# Side-chain requirements of a nanobody against a phage GIY-YIG protein

The surface covered by the nanobody was a largely helical patch of a GIY-YIG domain-containing protein from an uncultured Caudovirales phage. Two helical stretches and the loop between them presented hydrophobic side chains bordered by charged ones. All structures and outcomes described here were predicted computationally, and none was measured in the laboratory.

Target sequence: MKRKLAGIYKIEHSSGYYYIGMSVSIFERWQSHYTSIKINKHSSTEFMNLWNSTKPYEWTFSIIESISITEYKKVSQLKGKELEKGFRQLLLRTERNHMSQHSITWSLNKDKKYFS

Starting nanobody (VHH): QVQLQESGGGLVQAGGSLRLSCAASGRFADHLNMGWFRQAPGKEREFVTAISWDGDSTNYADSVKGRFTISRDNAKNTAYLQMNSLKPEDTAVYYCAGTFPDSFNSIADYNYWGQGTQVTVSS

Predicted starting complex, target first:
């Protein structure tokens, strides 16, 4: 049985440009990024443009913060669908906190609202 | 576990002001939506005001709009309730509450509760 790894991740080009995201399953989300890139359908035009003009080995995928759903379940005392919804909200809130600590100038995210 | 601790209650003359604080501690406490409820003797606990975890969304009961202001200091994980133009009908035990889910405007949404702090407004 494989455990899903949830948390906040960064996709970073060696030039300093980056993308910040969150997922309940980071490695599956990274595969989804790769698929979108291969078919030229990633939602961020800035990200696609930079990727298409650079080499794959110049990019790093890393985990910024992992978050345990088991720990969240214990703290929140939520179950079932409420647990899943609440955990997703926790991930979104944590993502926003990381975004607020990163420069808007270097962000490849489509939505720039929470960057500094 | 998340813990909530109220402070700042007391006796105040009608027309006066009082500021309540609610310190949140524990794992993920910096991600809580926080609210204030109150309960007068012989009455049900009622919603007063709430603020989202990031401070971007607030809501107020009609009876306190324009007189009460909720705010938060995320560095201290603390919510504040500034109560101005206090009336005798504001007399109650004030409770701080917290919840993780997105909905936070109803008493049923809240999972964590403080012990309460007494506010008494004399005429």
């Amino acid at each position: 049985m494989k455990r899903k790894l949830a948390g906040i991740y960064k996709i970073e080009h060696s030039s300093g440009y980056y993308y910040i995201g969150m997922s309940v399953s980071i490695f599956e989300r990274w595969q989804s990024h790769y698929t979108s890139i291969k078919i030229n359908k990633h939602s961020s035009t800035e990200f696609m443009n930079l990727w298409n003009s650079t080499k794959p080995y110049e990019w790093t995928f890393s985990i910024i913060e992992s978050i345990s759903i088991t720990e969240y379940k214990k703290v929140s005392q939520l179950k079932g669908k409420e647990l899943e919804k609440g955990f997703r909200q926790l991930l979104l809130r944590t993502e926003r906190n990381h975004m607020s600590q990163h420069s808007i100038t270097w962000s490849l995210n489509k939505d720039k609202k929470y960057f500094s | 576990q998340v813990q909530l601790q109220e402070s700042g209650g007391g006796l105040v003359q009608a027309g006066g002001s009082l500021r309540l604080s609610c310190a949140a501690s524990g794992r993920f406490a910096d991600h809580l939506n926080m609210g204030w409820f109150r309960q007068a003797p012989g009455k049900e606990r009622e919603f007063v005001t709430a603020i989202s975890w990031d401070g971007d969304s607030t809501n107020y009961a009609d009876s306190v709009k324009g007189r009460f202001t909720i705010s938060r200091d995320n560095a201290k994980n603390t919510a504040y309730l500034q109560m101005n133009s206090l009336k005798p009908e504001d007399t109650a035990v004030y409770y701080c509450a917290g919840t993780f889910p997105d909905s936070f405007n109803s008493i049923a949404d809240y999972n964590y509760w403080g012990q309460g702090t007494q506010v008494t407004v004399s005429s």

Residues were numbered sequentially along each chain, without an antibody numbering scheme. In the starting model, the binder's CDR1 loop placed Phe28 among target Ile67, Glu71, Tyr72, Val75 and Leu90. CDR2 reached target Arg93 and Arg96, while CDR3 laid Phe100 against target Tyr72, Val75 and Ser76. Each candidate carried one mutation and was compared with its parent, the incumbent, meaning the best design up to that point.

## 1. Arg27Tyr

Arg27 in CDR1 lay against target Glu71 and Val75, forming a salt bridge with the glutamate. With tyrosine in its place, predicted binding was weaker, and the starting design remained the incumbent. The candidate could not be placed reliably on the target, so loss of charge could not be distinguished from poor accommodation of the ring.

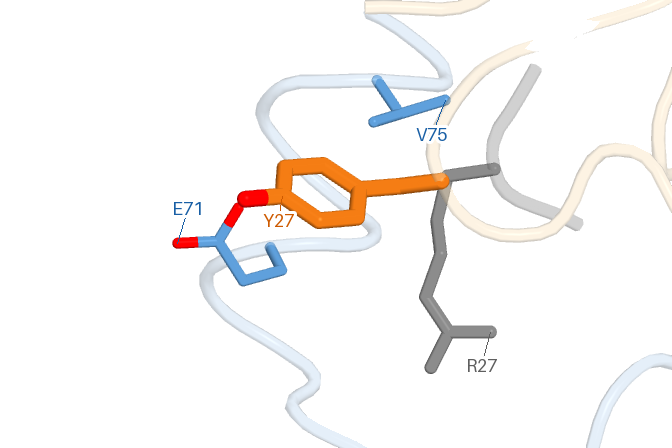
Arg27Tyr near target Glu71 and Val75, with the old side chain gray, the new one orange and target residues blue, as in all close-ups. Here and below, any dashes link polar atoms that lie close in one sampled model; the text counts only contacts that most of the models share.

## 2. Pro101Arg

Pro101 in CDR3, which contacted target Leu78, was exchanged for arginine. Predicted binding was much stronger, and the candidate became the incumbent. Arg101 kept the Leu78 contact and formed a salt bridge with target Glu82. Binder Phe100 also reached Leu78, and binder Asp102 gained a backbone hydrogen bond to Glu82, although CDR2 lost its salt bridge to target Arg96. The long cationic side chain probably helped anchor CDR3 at an acidic site beyond proline's reach.

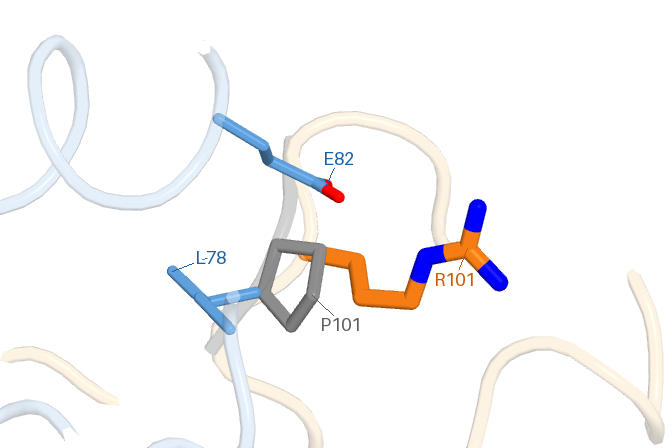
Pro101Arg beside target Leu78 and Glu82, with the old binder superimposed on the new pose.

## 3. Arg27Asn

Binder Arg27, still paired with target Glu71, was shortened to a neutral asparagine. Predicted binding was essentially unchanged, and arginine was retained. Asn27 only grazed target Glu71 and Val75, suggesting that the salt bridge contributed little and that tyrosine had suffered from its bulk or shape.

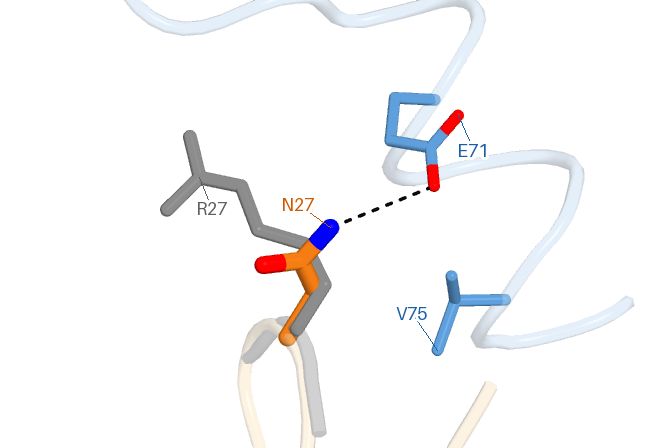
Arg27Asn with target Glu71 and Val75.

## 4. Phe28Thr

Threonine replaced the CDR1 phenylalanine that nestled among target Ile67, Glu71, Tyr72, Val75 and Leu90. The mutation was predicted to weaken binding greatly and was discarded. No dependable binding geometry emerged, but a small, partly polar side chain would plausibly leave much of this hydrophobic patch uncovered.

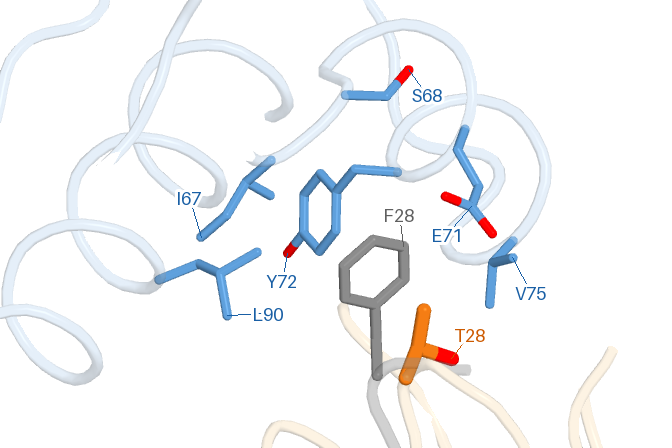
Phe28Thr overlaid on the earlier pose, among target Ile67, Glu71, Tyr72, Val75 and Leu90.

## 5. Arg101Met

Binder Arg101, which touched target Leu78 and paired with target Glu82, was changed to methionine. Predicted binding was reduced, so the incumbent stood. Met101 made only marginal contact with either residue, and the backbone hydrogen bond from binder Asp102 to Glu82 disappeared. A long, flexible side chain was apparently insufficient without the charge.

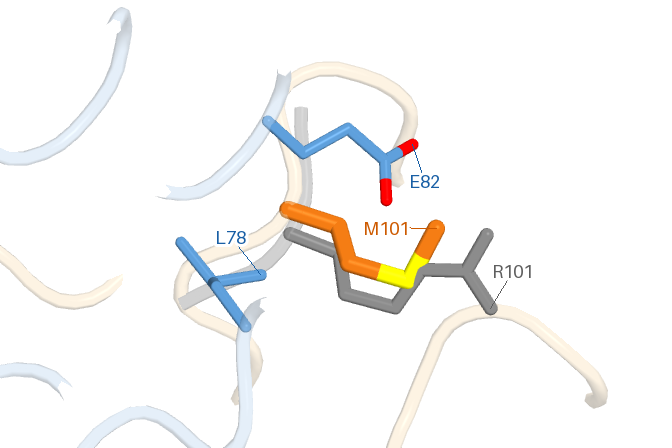
Arg101Met with target Leu78 and Glu82.

## 6. Phe28Trp

Tryptophan enlarged the ring at binder position 28, within the patch around target Tyr72, Val75 and Leu90. This left predicted binding about the same, and phenylalanine stayed. Trp28 contacted the same five target residues, while a few neighboring contacts loosened, including that of binder Phe100 with Tyr72. The site seemed to accept a larger aromatic group without rewarding it.

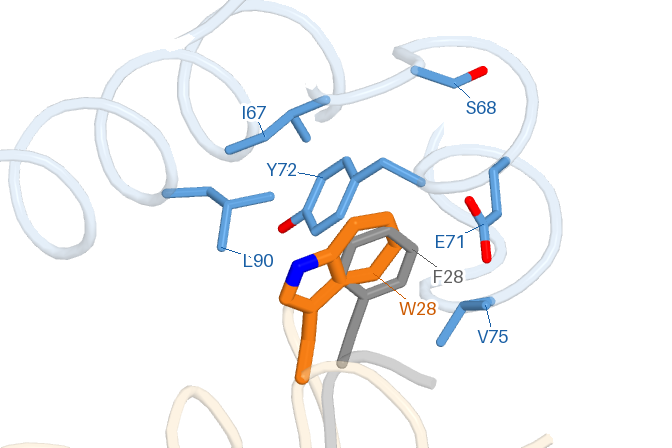
Phe28Trp among target Ile67, Glu71, Tyr72, Val75 and Leu90.

## 7. Asn111Asp

Asn111 in CDR3 formed a hydrogen bond with Gln77 in the target's loop. Its conversion to aspartate was predicted to diminish binding and was not kept. Asp111 still touched Gln77, but the hydrogen bond was gone. Because the two side chains are similar in shape, the loss of the amide donor or the added negative charge was the likely cause.

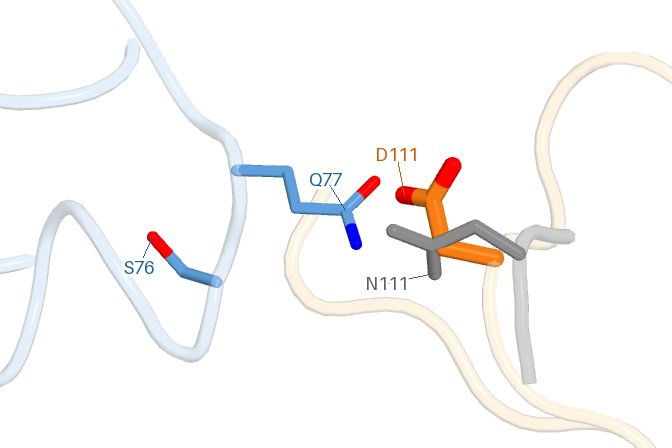
Asn111Asp beside target Ser76 and Gln77.

## 8. Arg101Tyr

Tyrosine was substituted for binder Arg101, which spanned target Leu78 and Glu82. The candidate showed weaker predicted binding and was set aside. Tyr101 rested against both residues, yet the salt bridge and the neighboring backbone hydrogen bond to Glu82 were lost. Covering the same surface apparently could not replace the charge pair.

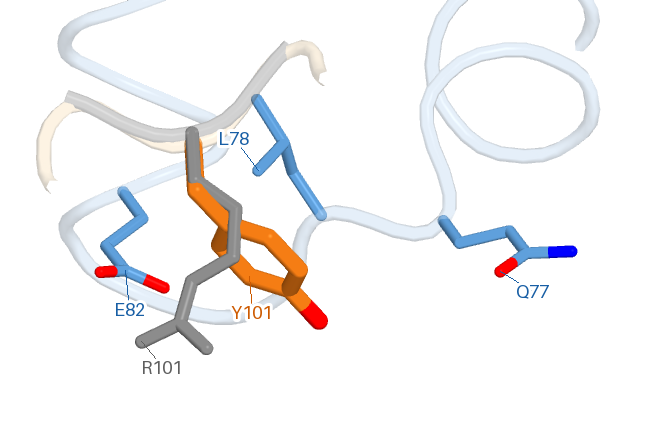
Arg101Tyr with target Gln77, Leu78 and Glu82.

## 9. Asp30Tyr

Asp30 in CDR1 contacted target Arg93 and made a backbone hydrogen bond to it. Tyrosine here made no appreciable difference to predicted binding and was not adopted. Tyr30 lay against target Leu90 and Arg93 and formed a hydrogen bond with target Thr94, gains that may merely have offset the lost backbone bond.

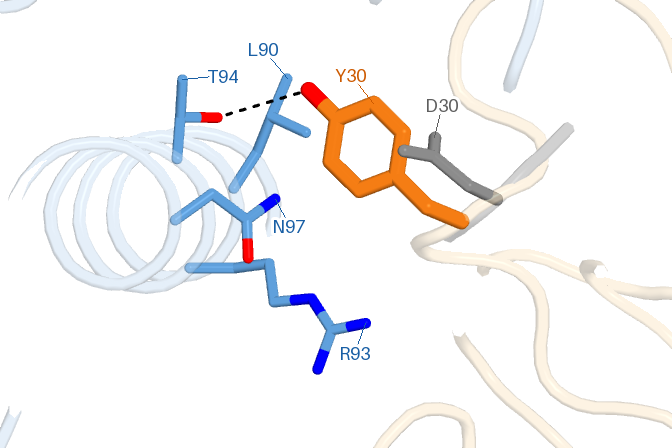
Asp30Tyr near target Leu90, Arg93, Thr94 and Asn97.

## 10. Phe100Ile

Phe100 in CDR3, whose ring covered target Tyr72, Val75, Ser76 and Leu78, was changed to isoleucine. Predicted binding was far weaker, and the incumbent was retained. The nanobody shifted, with Ile100 keeping only Tyr72 and Val75 of those four partners. New polar contacts, including its backbone hydrogen bond to target Arg93, did not appear to compensate for the missing broad ring.

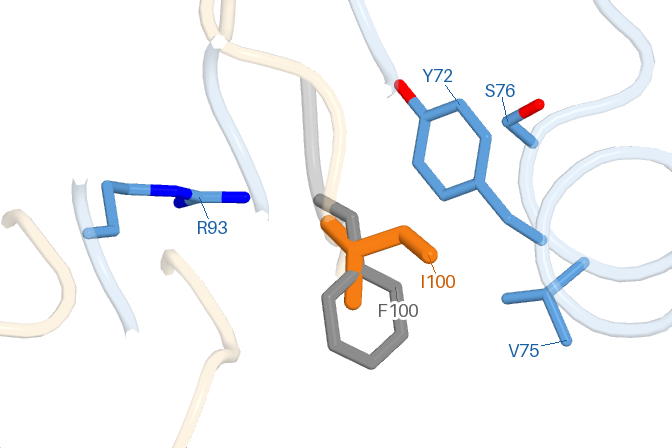
Phe100Ile near target Tyr72, Val75, Ser76 and Arg93, with the old binder superimposed on the new pose.

## 11. Phe28Pro

Proline took the place of binder Phe28 in the cluster containing target Ile67, Tyr72 and Leu90. A large reduction in predicted binding ruled the candidate out. Its position on the target was uncertain, though proline presumably removed most of the hydrophobic contact and may also have distorted the CDR1 backbone.

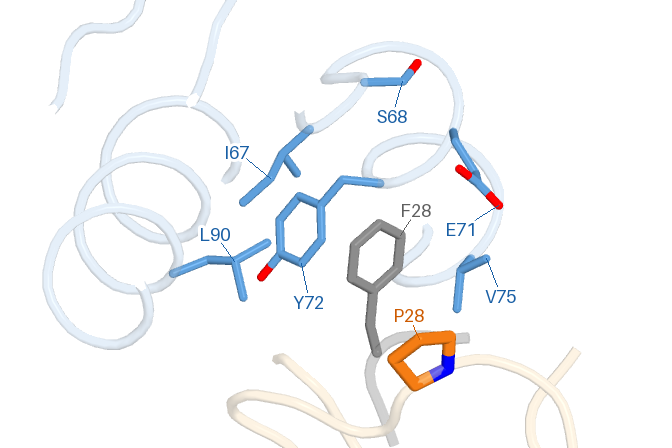
Phe28Pro overlaid on the earlier pose, among target Ile67, Glu71, Tyr72, Val75 and Leu90.

## 12. Phe28Arg

Binder Phe28, which touched target Glu71 as well as the hydrophobic residues around it, was mutated to arginine. This was predicted to diminish binding sharply, and phenylalanine was kept. The model gave no trustworthy arrangement of the complex. Any attraction to Glu71 was probably outweighed by the cost of putting a charge in a mostly nonpolar site.

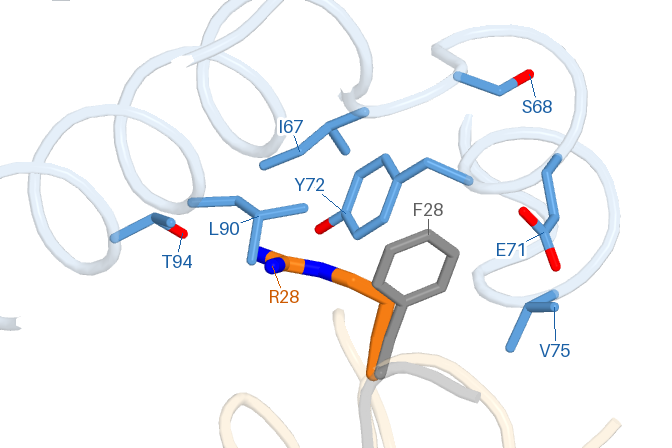
Phe28Arg overlaid on the earlier pose, among target Ile67, Glu71, Tyr72, Val75 and Leu90.

## 13. Phe100Gln

Glutamine replaced binder Phe100 over target Tyr72, Val75, Ser76 and Leu78. Predicted binding was greatly reduced, leaving the incumbent in place. Gln100 held only Tyr72 and Ser76, and CDR3 lost hydrogen bonds to target Glu82 and Gln77. Together with the isoleucine result, this suggested that the ring both covered nonpolar surface and helped seat the loop.

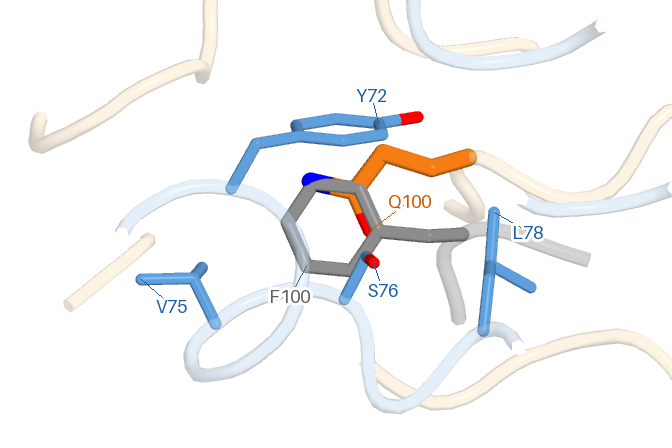
Phe100Gln with target Tyr72, Val75, Ser76 and Leu78.

## 14. Phe28His

Binder Phe28, lodged against target Tyr72, Val75, Leu90 and their neighbors, was exchanged for histidine. The candidate had much weaker predicted binding and was dropped. Its contacts could not be assigned with confidence. Since tryptophan had been tolerated, histidine's ring was probably too small or too polar, despite being aromatic.

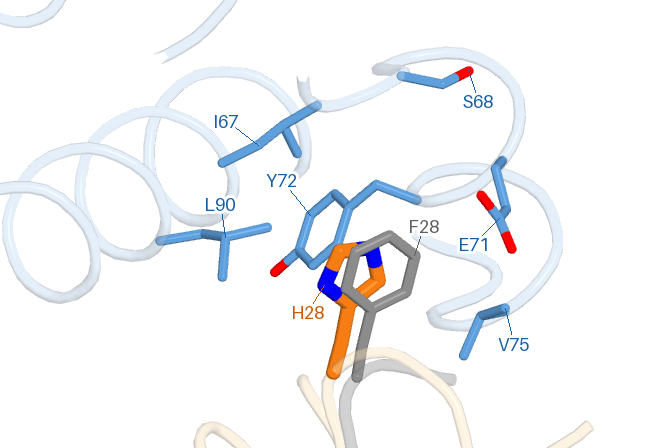
Phe28His overlaid on the earlier pose, among target Ile67, Glu71, Tyr72, Val75 and Leu90.

## 15. Asp102Phe

Asp102 in CDR3 made a salt bridge with target Lys85 and a backbone hydrogen bond to target Glu82. Phenylalanine at this position was predicted to boost binding and joined Arg101 in the new incumbent. Phe102 preserved the backbone bond and settled against target Lys85 and Gly86. Glycine leaves a helix surface exposed, and covering it along with the lysine's aliphatic stem was plausibly worth more than the charge pair.

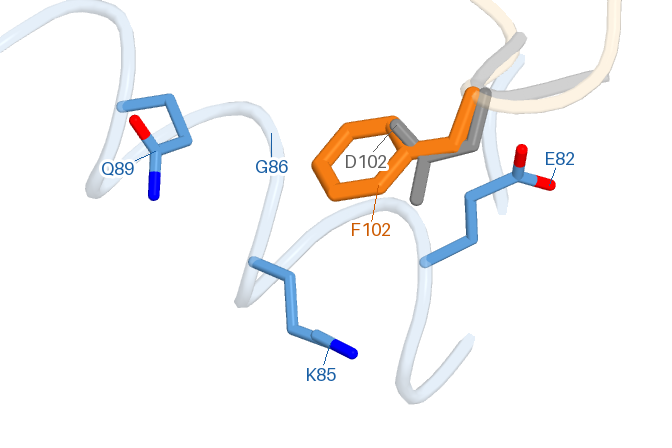
Asp102Phe beside target Glu82, Lys85, Gly86 and Gln89.

## 16. Asp30Ile

Binder Asp30, now only in glancing contact with target Arg93, was changed to isoleucine. The mutation was predicted to weaken binding severely and was rejected. Ile30 touched target Leu90, Arg93 and Thr94, but binder His31 left Arg93 for other partners and binder Arg101 lost target Leu78. Tyrosine had been tolerated in the previous incumbent, so isoleucine's branching near the backbone may have disturbed CDR1, although the contacts did not explain so large a loss.

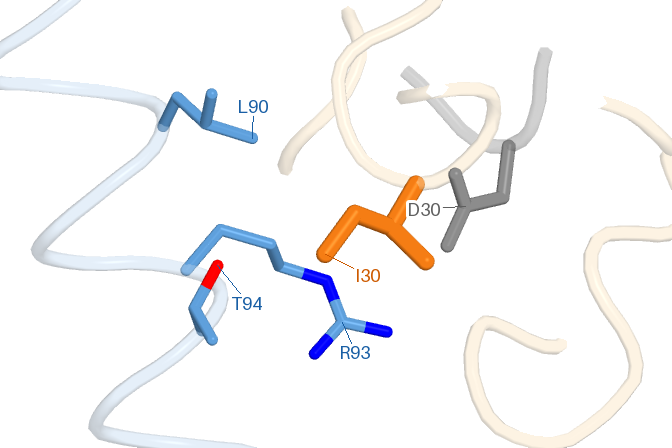
Asp30Ile near target Leu90, Arg93 and Thr94.

## 17. His31Gly

His31 in CDR1 lay against target Leu90 and Arg93 and formed a hydrogen bond with the latter. When glycine replaced it, predicted binding was improved, and this candidate became the incumbent. Gly31 scarcely reached Arg93, but binder Asp30 now formed a salt bridge with that residue. Removing the side chain may have given the loop the room or flexibility to make this pairing.

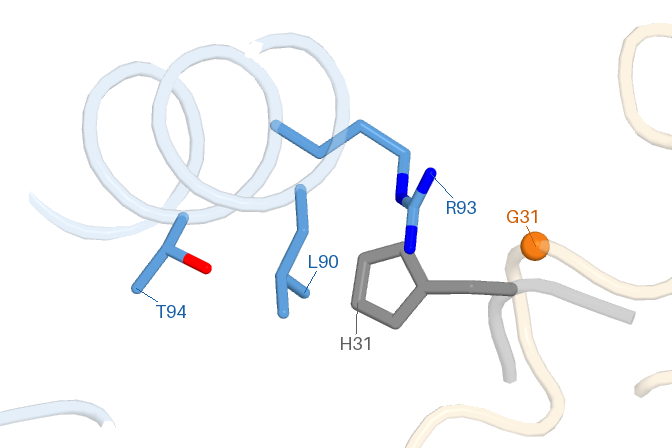
His31Gly near target Leu90, Arg93 and Thr94.

## 18. Phe102Asp

Binder Phe102, by now in contact with target Glu82, Lys85, Gly86 and Gln89, was returned to aspartate. Predicted binding was weaker, so phenylalanine remained. Asp102 recovered the salt bridge with Lys85 but gave up the other contacts, including the backbone hydrogen bond to Glu82. This supported the inference that surface coverage mattered more here than complementary charge.

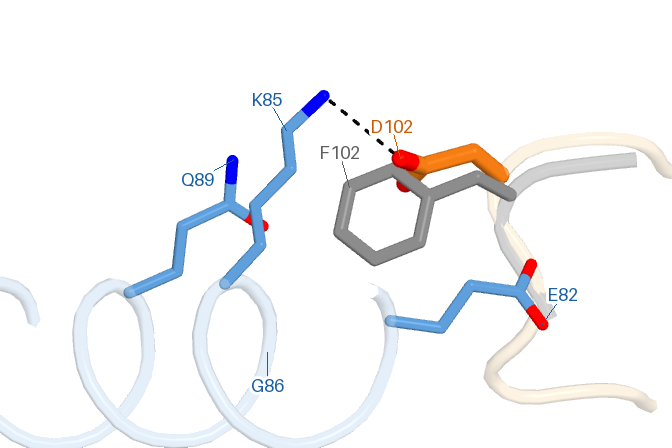
Phe102Asp beside target Glu82, Lys85, Gly86 and Gln89.

## 19. Arg101Ser

Serine replaced binder Arg101, which still lay along target Leu78 and paired with target Glu82. The change was predicted to diminish binding and was not carried forward. Ser101 hardly reached either residue. As with methionine and tyrosine, the missing salt bridge offered the simplest explanation.

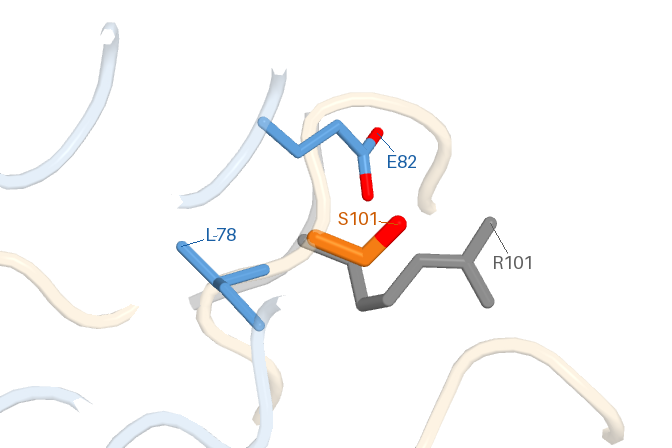
Arg101Ser with target Leu78 and Glu82.

## The resulting design and the target's preferences

The best design overall was His31Gly + Pro101Arg + Asp102Phe. Its predicted binding was far stronger than that of the starting nanobody, and its interface was modelled with confidence.

Final sequence: QVQLQESGGGLVQAGGSLRLSCAASGRFADGLNMGWFRQAPGKEREFVTAISWDGDSTNYADSVKGRFTISRDNAKNTAYLQMNSLKPEDTAVYYCAGTFRFSFNSIADYNYWGQGTQVTVSS

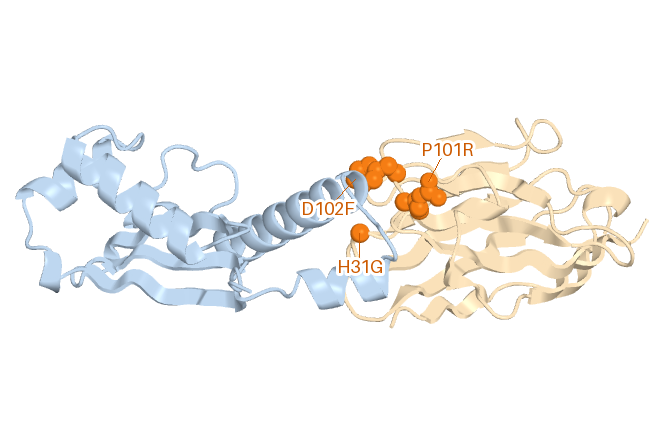
The whole final complex, with the target pale blue, the binder pale orange and side chains that differ from the start as orange spheres.

The predictions favored an interface built on large, hydrophobic aromatic residues at binder positions 28 and 100. Phenylalanine or tryptophan suited position 28, against target Ile67, Tyr72, Val75 and Leu90, and phenylalanine suited position 100, against target Val75, Ser76 and Leu78. Further along CDR3, they favored arginine at 101 to pair with target Glu82, phenylalanine at 102 to cover target Lys85 and Gly86, and a neutral amide at 111 for target Gln77. In CDR1, glycine was preferred to histidine at 31, with Asp30 facing target Arg93.

The substitutions to avoid, on these predictions, were smaller or polar residues at either aromatic anchor, uncharged residues at binder position 101, aspartate at 102 or 111, isoleucine at 30 and tyrosine at 27. Salt bridges appeared unequal in value: the one to target Glu82 was worth preserving, the one to target Glu71 was dispensable, and the one to target Lys85 was better traded for an aromatic contact.